# Shaping a nanobody against a Stappiaceae DNA-binding domain protein

The starting design is a nanobody that sits against the C-terminal end of its target, a DNA-binding domain-containing protein from Stappiaceae. Every structure and binding effect described here is computed, not measured.

Target sequence: MESTRTPTEQSRLSPSSDHFTAYDAAHFSTYMQLLTFASDHASIDEMAQAVFGIDPATDPAHARQMVEAHLKRANWLLASGYKELFREAV

Starting nanobody: EVQLQESGGGLVQAGGSLRLSCAASGRTFSILIMGWFRQAPGKEREFVAEIDLSDDSTYYADSVKGRFTISRDNAKNTVYLQMNSLKPEDTAVYYCAAMSIDNLIHPYWGQGTQVTVSS

Here is the predicted structure of the unmutated complex.
Amino acid sequence: MESTRTPTEQSRLSPSSDHFTAYDAAHFSTYMQLLTFASDHASIDEMAQAVFGIDPATDPAHARQMVEAHLKRANWLLASGYKELFREAV
Amino acid sequence: EVQLQESGGGLVQAGGSLRLSCAASGRTFSILIMGWFRQAPGKEREFVAEIDLSDDSTYYADSVKGRFTISRDNAKNTVYLQMNSLKPEDTAVYYCAAMSIDNLIHPYWGQGTQVTVSS
Repeated sequence: MESTRTPTEQSRLSPSSDHFTAYDAAHFSTYMQLLTFASDHASIDEMAQAVFGIDPATDPAHARQMVEAHLKRANWLLASGYKELFREAV
Repeated sequence: EVQLQESGGGLVQAGGSLRLSCAASGRTFSILIMGWFRQAPGKEREFVAEIDLSDDSTYYADSVKGRFTISRDNAKNTVYLQMNSLKPEDTAVYYCAAMSIDNLIHPYWGQGTQVTVSS
């Protein structure tokens, strides 16, 4: 339901919405994996390779962008997003 | 992984009080938030109250503020809904719900307990 992007545009970034989205639902396990790696002190490079299959040596900007965006979203879910999910449960 | 069992529903006269209980079992250590929803006949299920198990903060729907109080015991596996000054419009099936860190998009639900407030 989100606007489409061309193949040359950013298409794999996590959402920045104030609300839980279909993308979040599809990537919930991704967020949990990232949080686990981060709690184990994994580097951004390690997370990019392990979670997204991105070679950080070949595409370091993409690796950083993907990990940071999804970690930021995962942290939002843990800090406050889960309360909104709960109140809207049906 | 988490099972919820409500109790304490019943018939009460307007102005009366009831206390609902919800006991959680299973993987309770992963629960972030517990609370209550209700569904009256012909209406959608609606949020009533929540307690965040990390800091004991609470939140209430406007329709119940000042009349209902959510709390939990020291074991942190049971939550209560104290319902005071009950009105006929509070008549509903009350459902306990729990949100676990391992499934933020699909909370666990109890079977529900009927509360009927007569005039």

Numbering is sequential along each chain, without an antibody scheme. The nanobody's Ile33 and Met99 both meet the target's helical Tyr82 and Phe86, while its CDR2 acids, Glu50 and Asp52, form salt bridges with target Arg87 and Lys83, respectively. Framework residues cover the target from Phe86 to the terminal Val90. In CDR3, Leu104 and Ile105 reach a hydrophobic patch formed by target Phe20, Ala25 and Phe28.

Each mutant is built on, and compared with, the best design so far, called the parent.

## Mutant 1

Tyr59Ser, Leu104Arg and Ile105Arg leave the ranking essentially unchanged, and the parent stays. Ser59 hydrogen-bonds to target Arg87 where tyrosine packed against it. Arg104 nearly loses target Phe28, but Arg105 picks that ring up while giving up target Phe20, so gains and losses may cancel.

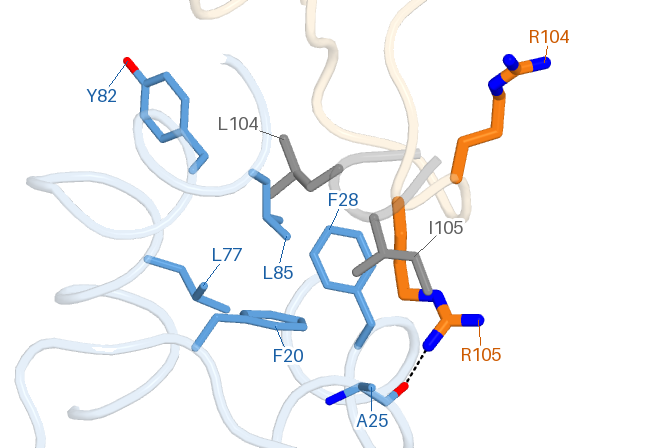
Ile105Arg and Leu104Arg near target Phe20, Ala25 and Phe28, with old side chains gray, new ones orange and target residues blue. Throughout, dashed lines are the polar contacts of just the one model drawn; the text follows the consensus of the predictions, so the two can differ.

## Mutant 2

With Leu32Gln and Ile33Tyr, the design ranks worse. Both original side chains lie against target Tyr82, and Ile33 also meets target Lys83 and Phe86. The mutant cannot be placed reliably, so it is only an inference that added polarity or bulk disturbs this packing.

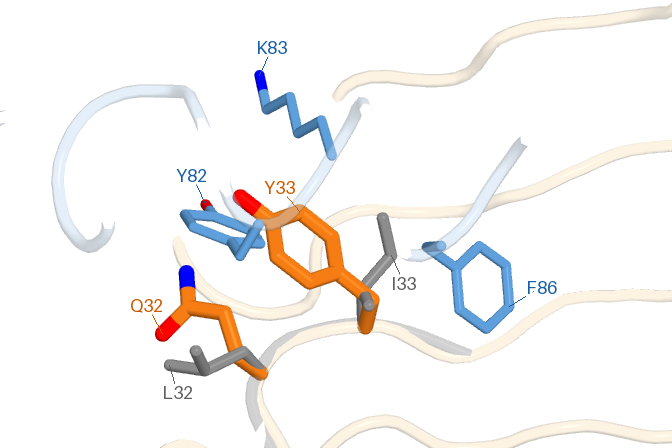
Ile33Tyr and Leu32Gln, overlaid on the parent's pose, beside target Tyr82, Lys83 and Phe86.

## Mutant 3

Ser54Ile, Met99Ile and Leu104Gly are predicted to diminish binding. In the parent, Ser54 is peripheral, Met99 nestles among target Tyr82, Leu85 and Phe86, and Leu104 covers target Phe28. No dependable pose emerges, but isoleucine's shorter reach and glycine's missing side chain could both cost hydrophobic contact.

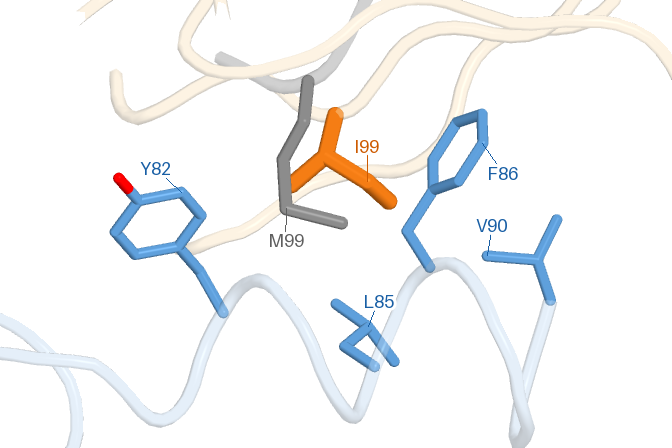
Met99Ile with target Tyr82, Leu85 and Phe86.

## Mutant 4

Combining Leu32Phe, Ser57Arg and Asp102Arg also ranks worse. The parent's Leu32 rests on target Tyr82, whereas its Ser57 and Asp102 only graze target Lys83 and Phe28, respectively. All the replacements are larger, but the mutant's placement is too uncertain for contacts to explain the result.

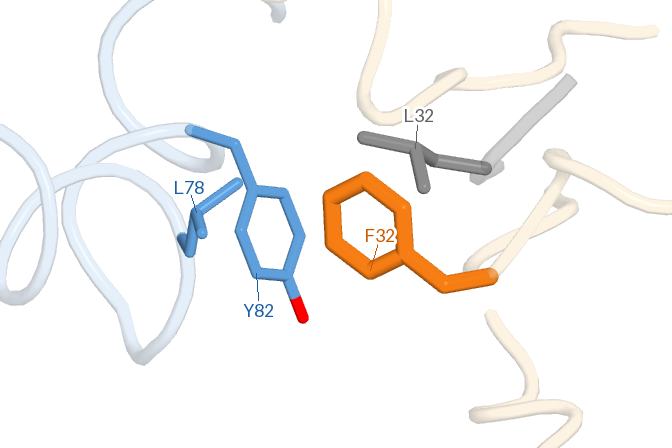
Leu32Phe beside target Leu78 and Tyr82.

## Mutant 5

Ile101Arg and Pro107Arg are predicted to boost binding, and both are carried forward. Pro107 touched target Ala89; Arg107 lies along target Phe86 and Glu88 and hydrogen-bonds to their backbone, a task suited to its long, donor-rich side chain. Binder Arg45 also gains a main-chain hydrogen bond with target Val90. Position 101 loses its packing against target Leu78, making Arg107 the likelier contributor, though neither substitution is tested alone.

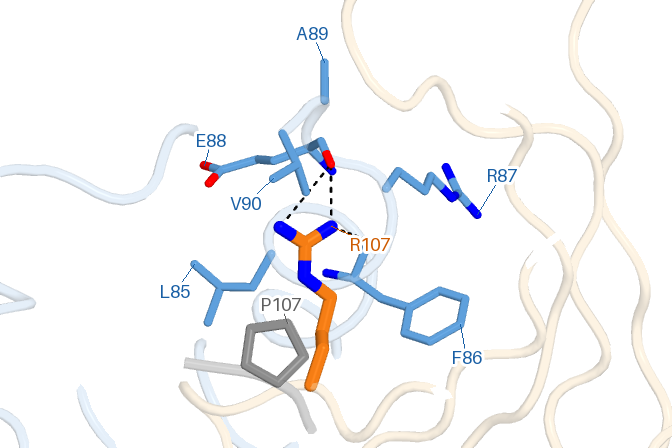
Pro107Arg along the target segment from Leu85 to Val90.

## Mutant 6

The mutant carrying Ile33Val, Tyr59Asp and Ile105Phe ranks better and becomes the parent. Asp59 keeps the packing against target Arg87 and adds a salt bridge. Phe105 spans target Phe20, Ala25 and Phe28, where isoleucine in the parent reached only the rings. Val33 retains target Tyr82 and Phe86. Charge pairing and broader aromatic coverage plausibly outweigh the lost salt bridge between binder Asp52 and target Lys83.

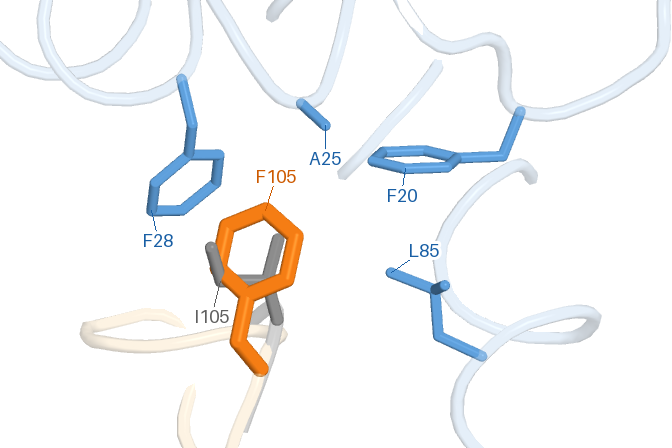
Ile105Phe with target Phe20, Ala25, Phe28 and Leu85.

## Mutant 7

Leu32Met, Ala98Lys and Asn103Tyr rank far worse. The parent's Leu32 now contacts target Leu78 as well as Tyr82, while its Ala98 and Asn103 are marginal to the interface. Lysine may be hard to accommodate at the base of CDR3, but there is no trustworthy model of the complex to check this against.

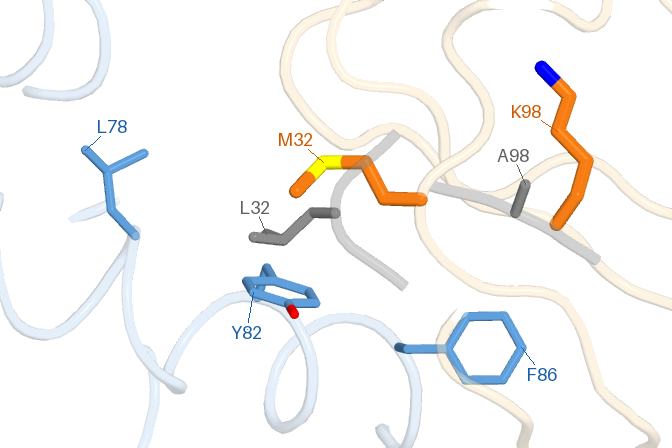
Leu32Met and Ala98Lys near target Leu78, Tyr82 and Phe86.

## Mutant 8

With Val33Leu, Arg101Met and Leu104Met, predicted binding diminishes sharply. Leu33 adds contact with target Lys83, and Met101 settles against target Leu78. However, Met104 keeps only target Phe28, whereas leucine also reached Leu78 and Tyr82, and binder Phe105 slips off target Phe20. The packing of this CDR3 segment may matter more than the contacts gained.

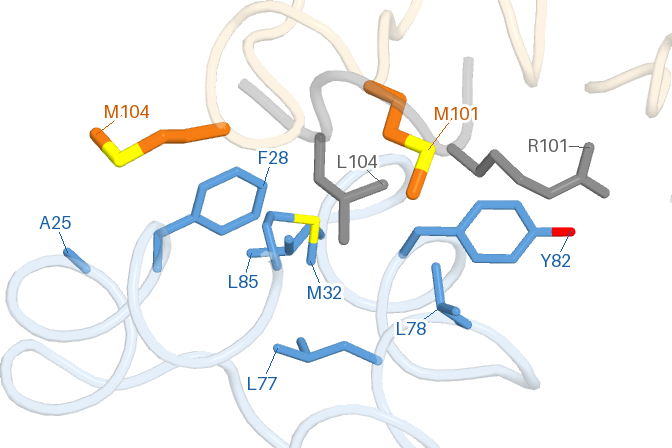
Leu104Met and Arg101Met among target Phe28, Met32, Leu78 and Tyr82.

## Mutant 9

Leu104Val with Phe105Tyr ranks worse. Val104 trades target Leu78 for Leu77 while keeping Phe28 and Tyr82, and Tyr105 touches the same residues as phenylalanine. These contacts explain little; a shorter side chain or a hydroxyl may simply suit the nonpolar surface less well.

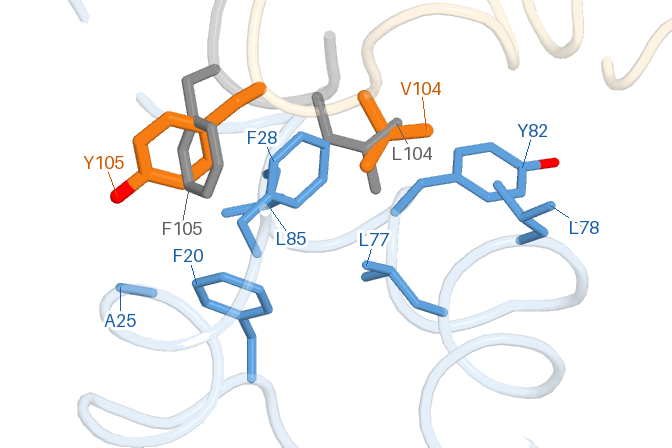
Leu104Val and Phe105Tyr with target Phe20, Phe28, Leu77 and Tyr82.

## Mutant 10

Leu32Ile, Glu50Pro and Asp52Gly are expected to diminish binding. Ile32 loses target Leu78, Pro50 cannot form the salt bridge to target Arg87, and Gly52 gives up the hydrogen bond to target Tyr82. Framework contacts with the target's tail also fall away. The lost polar interactions are a likely cost, and proline could distort its strand.

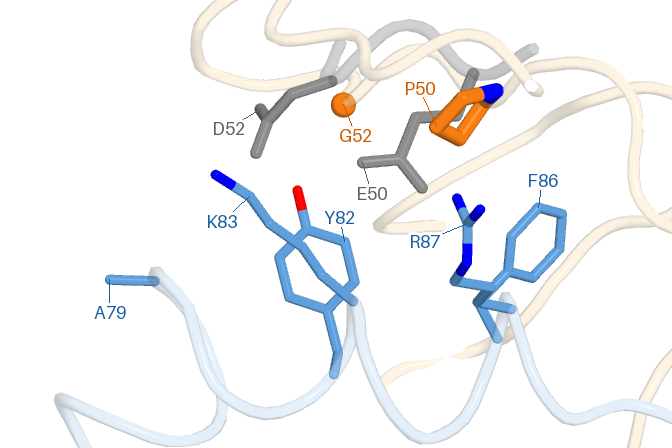
Glu50Pro and Asp52Gly near target Tyr82, Lys83, Phe86 and Arg87.

## Mutant 11

Met34Gln and Ala97Ser produce a much worse ranking. The parent's Ala97 sits against target Phe86, which its Met34 scarcely reaches. The mutant has no well-defined placement. Added polarity may be unwelcome beside that ring or inside the nanobody, where position 34 usually points.

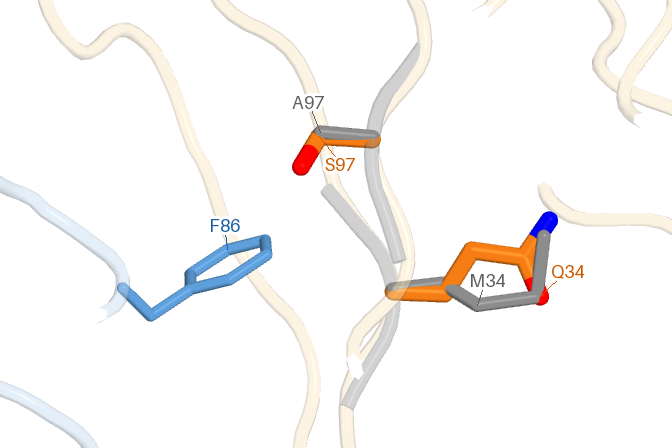
Ala97Ser and Met34Gln, superposed on the parent's pose, with target Phe86.

## Mutant 12

Pairing the reversion Asp59Tyr with Met99Leu is predicted to diminish binding greatly. Tyr59 still leans on target Arg87 but cannot pair with its charge. Leu99 holds target Tyr82 and Phe86 yet misses Leu85, perhaps because it lacks methionine's length and flexibility. Either loss could be responsible.

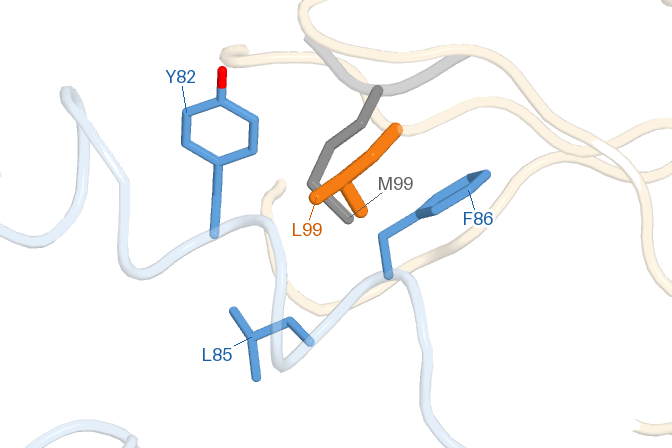
Met99Leu beside target Tyr82, Leu85 and Phe86.

## Mutant 13

Ile31Leu, Asp102Phe and His106Thr rank better, and all pass into the new parent. Positions 31 and 106 make no persistent target contact before or after, and position 102 only brushes target Phe28 either way. The contacts do not explain the gain; an effect on loop conformation is one possibility.

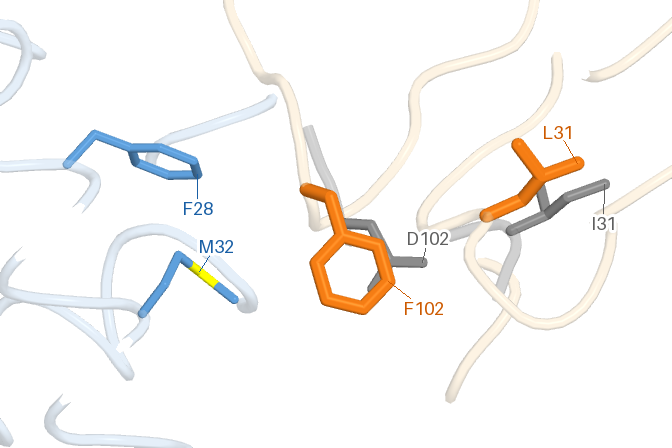
Asp102Phe and Ile31Leu with target Phe28 and Met32.

## Mutant 14

Introducing Leu32Arg, Asp52Glu and Ser57Ala makes the design rank far worse. Arg32 replaces packing against target Leu78 with a hydrogen bond to its backbone, and binder Val33 loses target Tyr82. Glu52 preserves the hydrogen bond to that tyrosine, and position 57 had little contact to lose. Disturbed hydrophobic packing by CDR1 is a reasonable suspect.

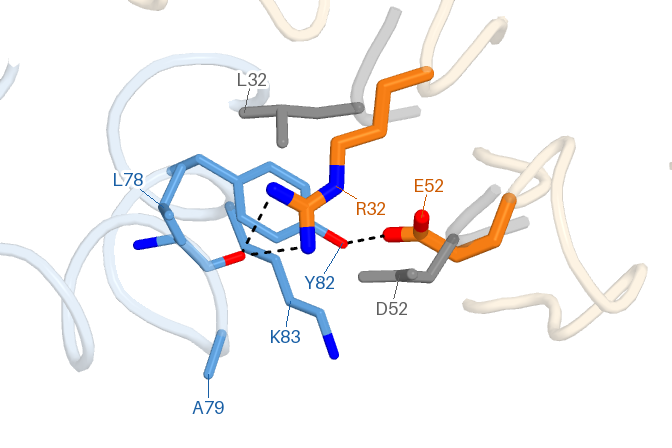
Leu32Arg and Asp52Glu near target Leu78, Tyr82 and Lys83.

## Mutant 15

Ala98Val and Leu104Asp strongly diminish predicted binding. Valine, like alanine, hardly meets target Phe86. Leu104 bridges target Phe28, Tyr82 and Leu85 in this parent, but aspartate retains only Phe28, and binder Phe105 loses target Phe20. A carboxylate is probably costly on this hydrophobic surface, although Val98 may contribute.

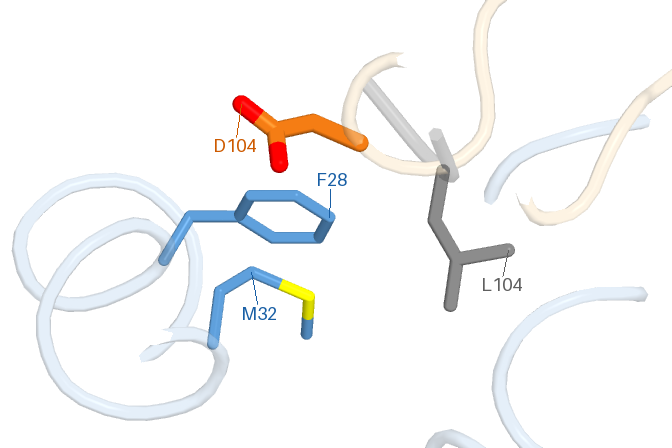
Leu104Asp beside target Phe28 and Met32, with the parent overlaid on the mutant's pose.

## Mutant 16

Val33Ile, Met99Leu and Arg107Leu together rank far worse. Ile33 adds target Lys83, but Leu99 loses target Leu85 and Phe86, and Leu107 cannot make arginine's hydrogen bonds to the target backbone. The nanobody shifts position, consistent with weakened anchoring around target Phe86.

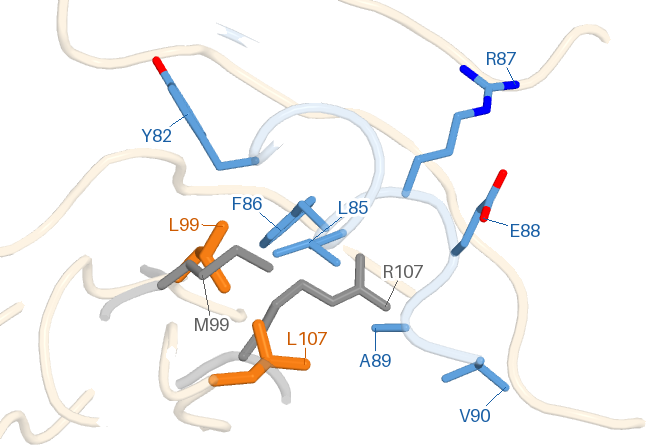
Arg107Leu and Met99Leu with target Tyr82, Leu85, Phe86 and Glu88.

## The resulting design

Mutant 13 is the best overall, ranking far better than the start with a confidently predicted interface. It carries Ile31Leu, Ile33Val, Tyr59Asp, Ile101Arg, Asp102Phe, Ile105Phe, His106Thr and Pro107Arg.

Final sequence: EVQLQESGGGLVQAGGSLRLSCAASGRTFSLLVMGWFRQAPGKEREFVAEIDLSDDSTDYADSVKGRFTISRDNAKNTVYLQMNSLKPEDTAVYYCAAMSRFNLFTRYWGQGTQVTVSS

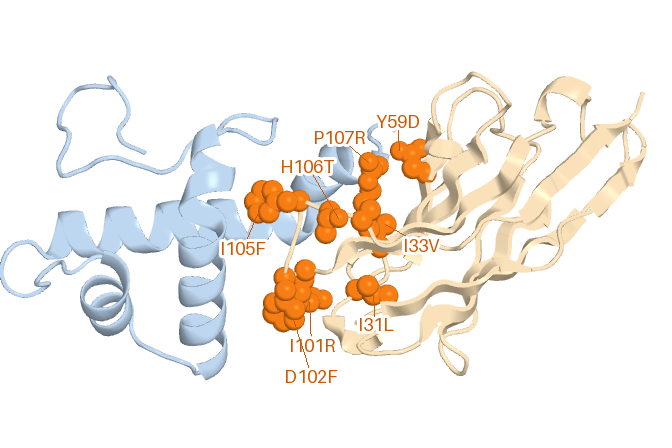
The final complex, with the target pale blue, the nanobody pale orange and side chains that differ from the start as orange spheres.

## What this target wants

Because substitutions always come in groups, preferences at single positions are inferences. The predictions favor a close hydrophobic fit around target Tyr82, Leu85 and Phe86, supplied by binder Leu32, Val33, Phe37, Ala97 and Met99. Binder Leu104 links that surface to target Phe28, and an aromatic Phe105 covers the adjoining patch out to target Phe20.

Around this core, they favor specific polar partners: acids at binder positions 50 and 59 for target Arg87, Asp52 to hydrogen-bond with target Tyr82, and Arg107 for the backbone of target Phe86 and Glu88. Framework Glu44 and Arg45 hold the target's tail. A salt bridge to target Lys83 appears dispensable, since it disappears in an improved mutant and returns in several poorer ones.

The changes to avoid, judging by the company they keep in lower-ranked mutants, are replacing binder Leu32 or Leu104, shortening Met99, adding polarity at 34 and 97, enlarging Ala98, and removing the charged side chains at 50, 59 and 107. Even conservative hydrophobic swaps often accompany losses, so the predictions seem to favor side chains that match this surface in shape as well as chemistry.